Side chains at the interface of a minibinder and NadR

The target is the bacterial transcription repressor NadR: MTTEERRAEVLRRLQGAVQPLTGTRLSREMGVSRQIIVGDISILRAEGQKIYATPRGYFMLQEEKHDSQQLHTLICKHTAEDMETELNAIVDNGGAVMDVIVEHPVYGPLKSDLLLTSRRDIKNFISKMKKCQATPLLVVTGGVHLHTVRVPDDEALSAIKEELRSKGILVES

The starting minibinder is: ESAMERVYRRIRKFLPPKIAEELVEGLRRAKTDDEEMDALRRIYEKYPEYRKKLFDIIIVWFINNGFLMDNFFDFMSSLQ

This is the structural model for those sequences.
Amino acid sequence: MTTEERRAEVLRRLQGAVQPLTGTRLSREMGVSRQIIVGDISILRAEGQKIYATPRGYFMLQEEKHDSQQLHTLICKHTAEDMETELNAIVDNGGAVMDVIVEHPVYGPLKSDLLLTSRRDIKNFISKMKKCQATPLLVVTGGVHLHTVRVPDDEALSAIKEELRSKGILVES
Amino acid sequence: ESAMERVYRRIRKFLPPKIAEELVEGLRRAKTDDEEMDALRRIYEKYPEYRKKLFDIIIVWFINNGFLMDNFFDFMSSLQ
């Protein structure tokens, strides 16, 4: 089995799994070291596969009734105090906040997966960030950052952009 | 260069050699995801004077492994 065939088989197993699969389980099933599995998943993610890690293992985000869903990148600028307002503007208009991308002065571009779909998700995210006393990564870039947003249609995207624009958050070329 | 080698190279670049090798060896010896988390925890708790750098190293480790940000916050909240 070639390296490419092995990675394709790892992807196939994740796509078919009903529960997260651990690196240890994939290692055992594929007959390779756990480090090889971790590397394979890292490459699959770099190629754009929606694979996420949890304490229970790896899972894929399912593309159920979302074949018509669109992904768009928004450039935003705001202070940390406006974070909840920004995120709520996206979810209130039917969007999901998939990630945040910041330019870190030491590590370069960092993409952090969020998967925020509701005001409840946003409140939980902010509460956890405050509990660990983590300064938002956004502070290191002077408030400029990108979000990948998932929207059902152009109408939702336009509503999101208009609200962000009216609040002075959306950066446009 | 493999994804893990890139992680190890960054650790070696931003920590003193003794501390960096202690963390890299802990990560290499780990046979499970829980053991990797334990290696990160031990280093963070053992070297409080390097916690700002270790915070950045740990979050990059979580990002590279595809963890959601919620999982990173839960982990950091569990640290002493």

Every structure and every shift in binding described here comes from computation, not from measurement.

What happens when R10F puts an aromatic ring in the binder's first helix?

Prediction: The modelled interaction gets stronger, and this variant becomes the running best. Where arginine rests on target Y107 alone, phenylalanine also reaches H104 and V106. This largely aromatic and nonpolar patch probably suits a ring better than a charge.

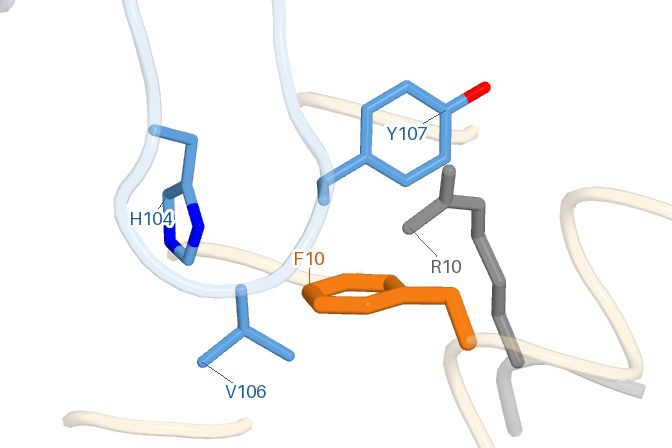
R10F beside target H104, V106 and Y107, with the old side chain gray, the new one orange and the target blue. These views use one predicted model apiece and draw its polar contacts as dashes; some don't hold up in repeat predictions, and the text doesn't count them.

With F10 in place, what does R6K/F14V/D70Q do?

Prediction: The modelled interaction becomes much stronger, and all three substitutions carry forward. Binder position 6 stays on target Y107, while the smaller V14 only grazes V106. Binder D70 hardly meets target F125 and K128, but Q70 lies against both and hydrogen bonds to the L114 backbone. A neutral residue may be easier to bury here, though the substitutions cannot be credited separately.

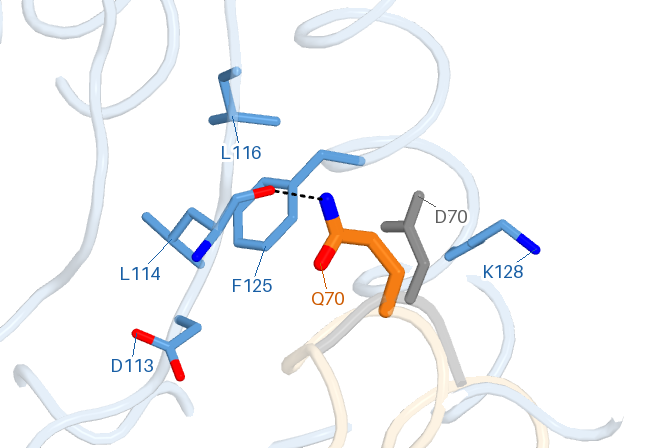
D70Q among target D113, L114, L116, F125 and K128.

How does the binder's fourth helix respond to I63W?

Prediction: A much weaker modelled interaction results, so I63 stays. Isoleucine fits against target strand residues L110, K111 and S112. Tryptophan trades S112 for Y107 and adds a hydrogen bond to the K111 backbone. These contacts do not explain the loss, although the ring may be too bulky to sit comfortably.

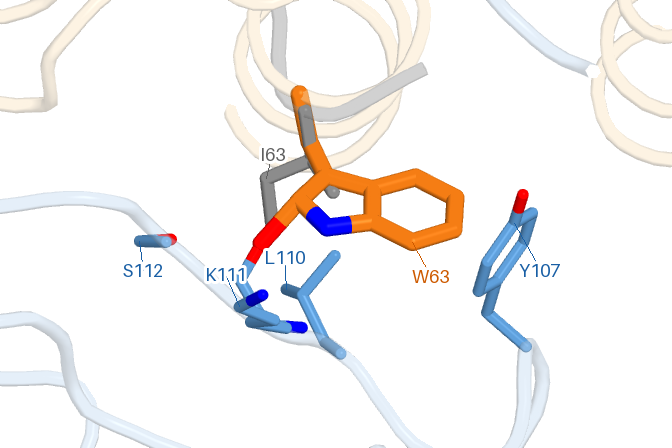
I63W with target Y107, L110, K111 and S112.

What if D33W/G66W/Q80Y spreads aromatic residues across the binder?

Prediction: The modelled interaction weakens sharply, and the running best stands. No reliable bound arrangement emerges. Beforehand, binder D33 forms a salt bridge with target R34, G66 shares a backbone hydrogen bond with target A53, and Q80 has no lasting partner. Losing the charge or crowding that close backbone approach could each be responsible.

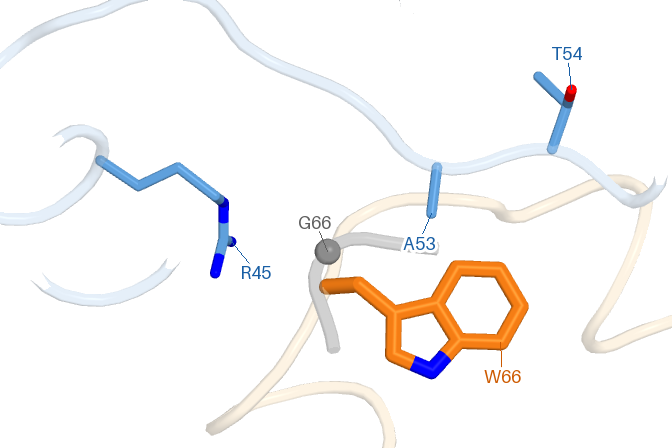
G66W laid onto the earlier pose, near target R45, A53 and T54.

Where does V14I/I63L/L68E take the design?

Prediction: The modelled interaction is far weaker, and the variant, which cannot be placed with confidence, is dropped. In the running best, binder V14 brushes target V106, I63 covers the strand around target L110, and L68 rests on target Y52, D113 and L115. Glutamate would bring a negative charge near D113 and its hydrophobic neighbours, a plausible cost, but the two milder changes may matter too.

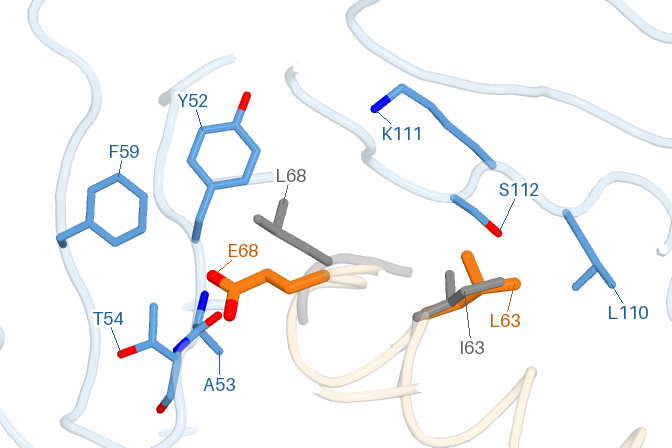
L68E and I63L laid onto the earlier pose, with target Y52, A53, T54, F59, L110, K111 and S112.

What follows from K6R/D33H/Q70D, which restores two starting residues and adds a histidine?

Prediction: Much of the modelled interaction's strength is lost, so nothing is kept. Binder R6 still meets target Y107, but H33 gives up the salt bridge to R34 and only skims Q35. The binder shifts, also breaking the links from its E36 to target R34 and from its G66 to target A53. Binder D70 gains a salt bridge with target K128 while leaving L114 and F125, so a new charge pair does not guarantee a better design.

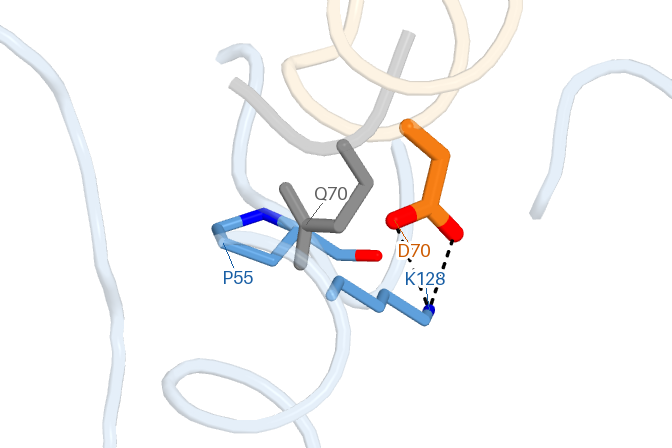
Q70D near target P55 and K128, with the old binder laid onto the new pose.

How does the binder fare with F55R/D56Q/G66R?

Prediction: The modelled interaction gets much weaker, leaving the running best unchanged. There is no dependable complex to inspect. Before the change, binder F55 touches target A134, D56 hydrogen bonds to target H104, and G66 pairs with the target's A53 backbone. Arginine, like tryptophan, may lack room at position 66, though neither is tested alone.

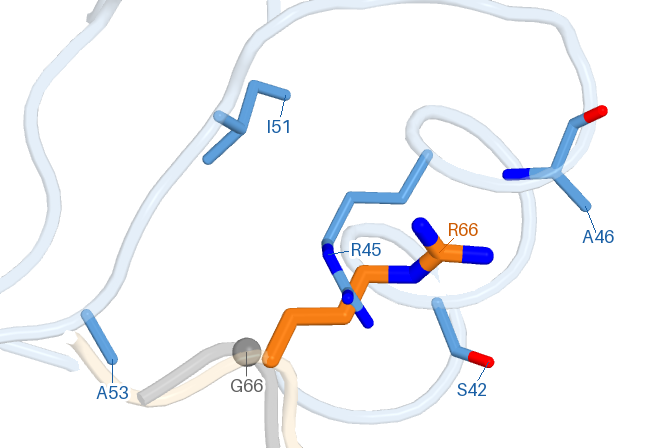
G66R laid onto the earlier pose, among target S42, R45, A46, I51 and A53.

What is the effect of K6R/F67Y/Q70I?

Prediction: The modelled interaction holds about level, and the running best is retained. Binder R6 lightly touches target Y107, and Y67 covers target A53 and T54 as phenylalanine does. Binder I70 keeps target K128 but loses F125 and the L114 hydrogen bond. That bond therefore seems dispensable, and avoiding aspartate here may matter more than having glutamine.

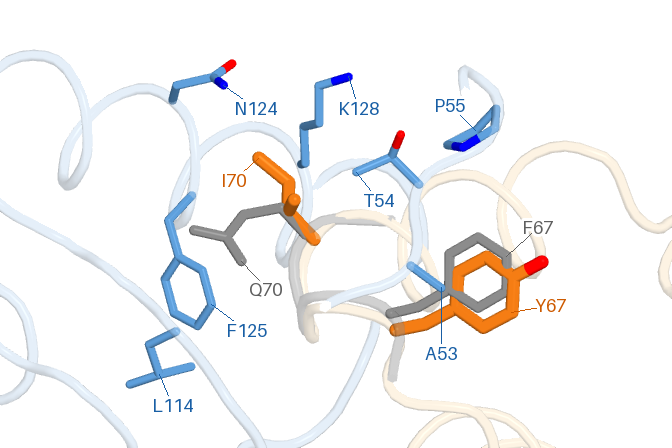
Q70I and F67Y with target A53, T54, P55, L114, N124, F125 and K128.

And what of K31V/D33A/I63W?

Prediction: This variant has a far weaker modelled interaction and is set aside. The backbone hydrogen bond from binder K31 and the salt bridge from D33, both to target R34, disappear, and A33 meets target P55 instead. Binder W63 retains only target L110. Since I63W is harmful alone, the cost of the other two substitutions is unclear.

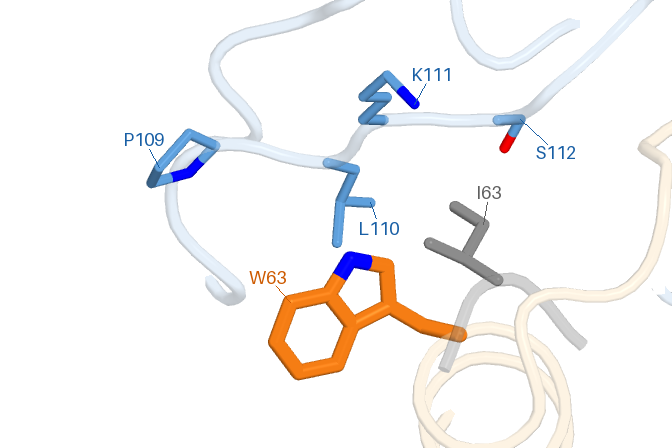
I63W against target P109, L110, K111 and S112.

Which way does A30Y/N71S/S77F move things?

Prediction: There is little change in the modelled interaction, and these substitutions are not adopted. Binder position 30 loses its faint contact with target R34 and Q35, while position 71 still only skims target T54 and P55. Binder F77 settles on target K131, but M69 loses target L137, so small gains and losses may cancel.

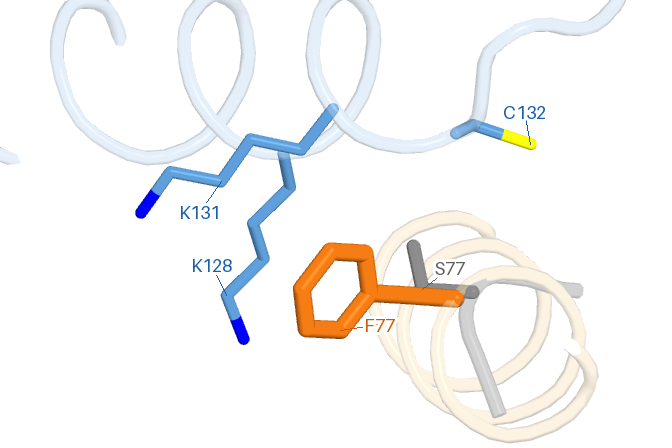
S77F beside target K128, K131 and C132.

What does M76R alone do in the binder's fifth helix?

Prediction: It greatly weakens the modelled interaction, so M76 remains. Methionine lies against target C132, whereas the arginine variant finds no convincing placement. This spot probably needs a nonpolar side chain and offers a charge little compensation for leaving water.

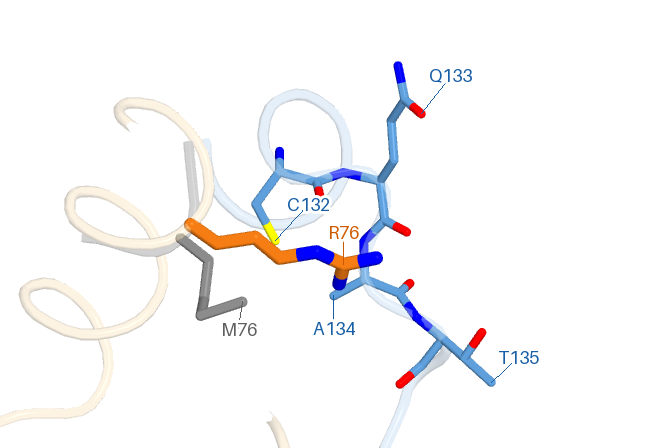
M76R laid onto the earlier pose, near target C132, Q133, A134 and T135.

How does K6W/F10L/D56N compare with the running best?

Prediction: Its modelled interaction is much weaker, with no trustworthy pose, and it is discarded. All three binder positions face one target patch: K6 meets Y107, F10 spans H104, V106 and Y107, and D56 hydrogen bonds to H104. Leucine may be a poor substitute for the flat ring, but any of the three could disturb the fit.

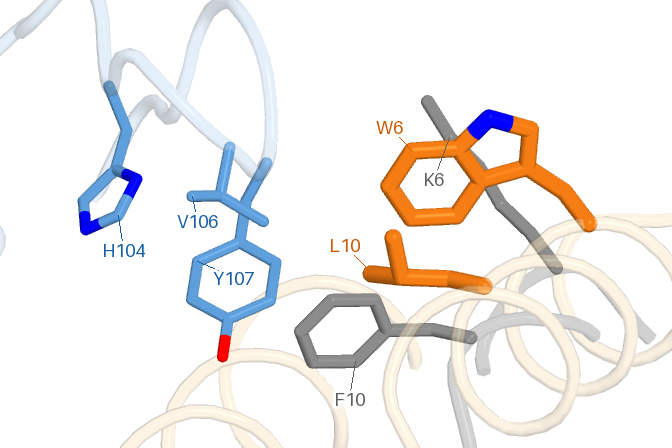
F10L and K6W with target H104, V106 and Y107.

What happens if F10R is made by itself?

Prediction: The modelled interaction becomes far weaker, and F10 is kept. With the ring gone from target H104, V106 and Y107, the binder has no well-defined position. Together with the first variant, this isolates a preference for phenylalanine over arginine.

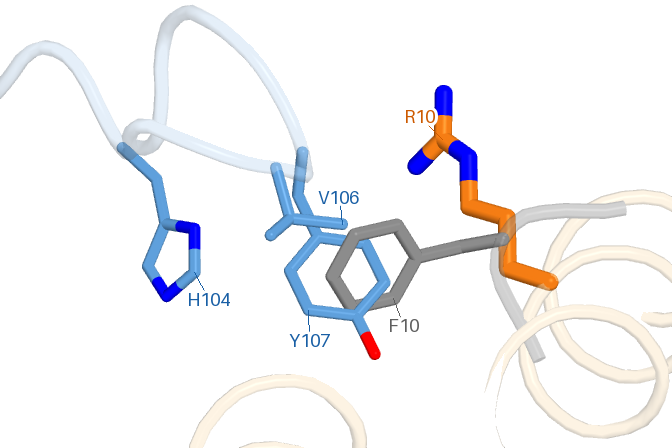
F10R beside target H104, V106 and Y107.

What comes of V14F/I59L/S77I?

Prediction: The modelled interaction strengthens, giving a new running best. Binder F14 lies on target V106 and Y107, while F10 keeps only Y107, and L59 eases away from target L137. Binder I77 presses against target K128, K131 and C132, which serine scarcely reaches, and Q80 gains a hydrogen bond to the K131 backbone. Isoleucine plausibly suits the cysteine and the lysines' hydrocarbon stems, although its share of the gain is unknown.

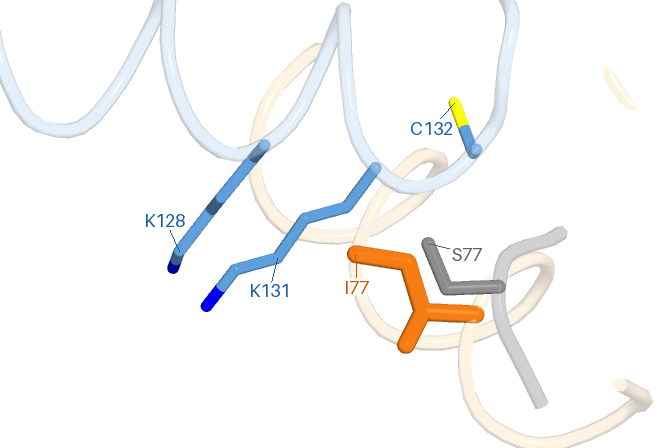
S77I against target K128, K131 and C132.

From there, what does M4G/F10R/D33P do?

Prediction: The modelled interaction gets weaker, and the running best holds. Binder G4 loses methionine's contact with target V38, and R10 only grazes target Y107. Binder P33 makes neither the salt bridge to target R34 nor aspartate's hydrogen bond to the G23 backbone. Each loss could contribute.

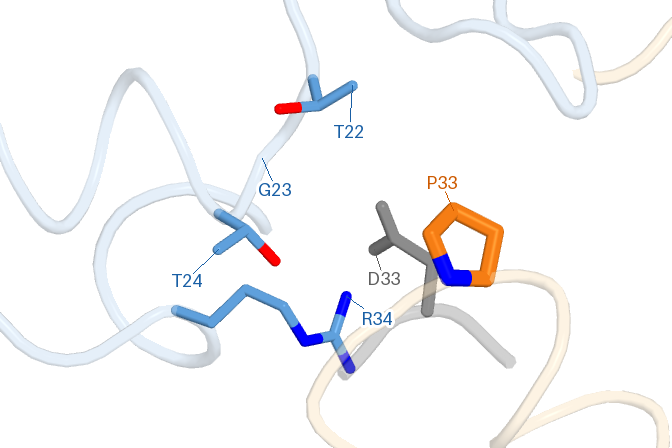
D33P near target T22, G23, T24 and R34.

The best design overall carries R6K/R10F/I59L/D70Q/S77I, with position 14 back at its starting phenylalanine, and its modelled interaction is much stronger than that of the start. Its sequence is: ESAMEKVYRFIRKFLPPKIAEELVEGLRRAKTDDEEMDALRRIYEKYPEYRKKLFDIILVWFINNGFLMQNFFDFMISLQ

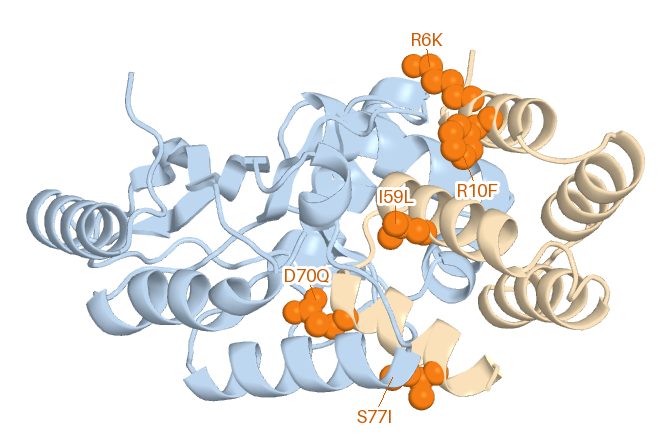
The final complex, with the target pale blue, the binder pale orange and side chains that differ from the start as orange spheres.

What, then, does NadR want from a binder? The predictions most clearly favor phenylalanine at binder position 10 against target Y107, isoleucine at 63 on the strand bearing target L110, and methionine at 76 against target C132. Single substitutions argue against arginine at 10 or 76 and tryptophan at 63.

With less certainty, since the changes come in groups, the predictions favor an uncharged residue at binder position 70, phenylalanine at 14 together with isoleucine at 77, leucine at 68 near target Y52, aspartate at 33 facing target R34, and glycine at 66 beside target A53. The variants suggest avoiding acids at 68 and 70 and bulk at 66. Binder M69 and F73 also cover target F125, and binder E36 and D74 pair with target R34 and K128 respectively, though no variant tests those four positions.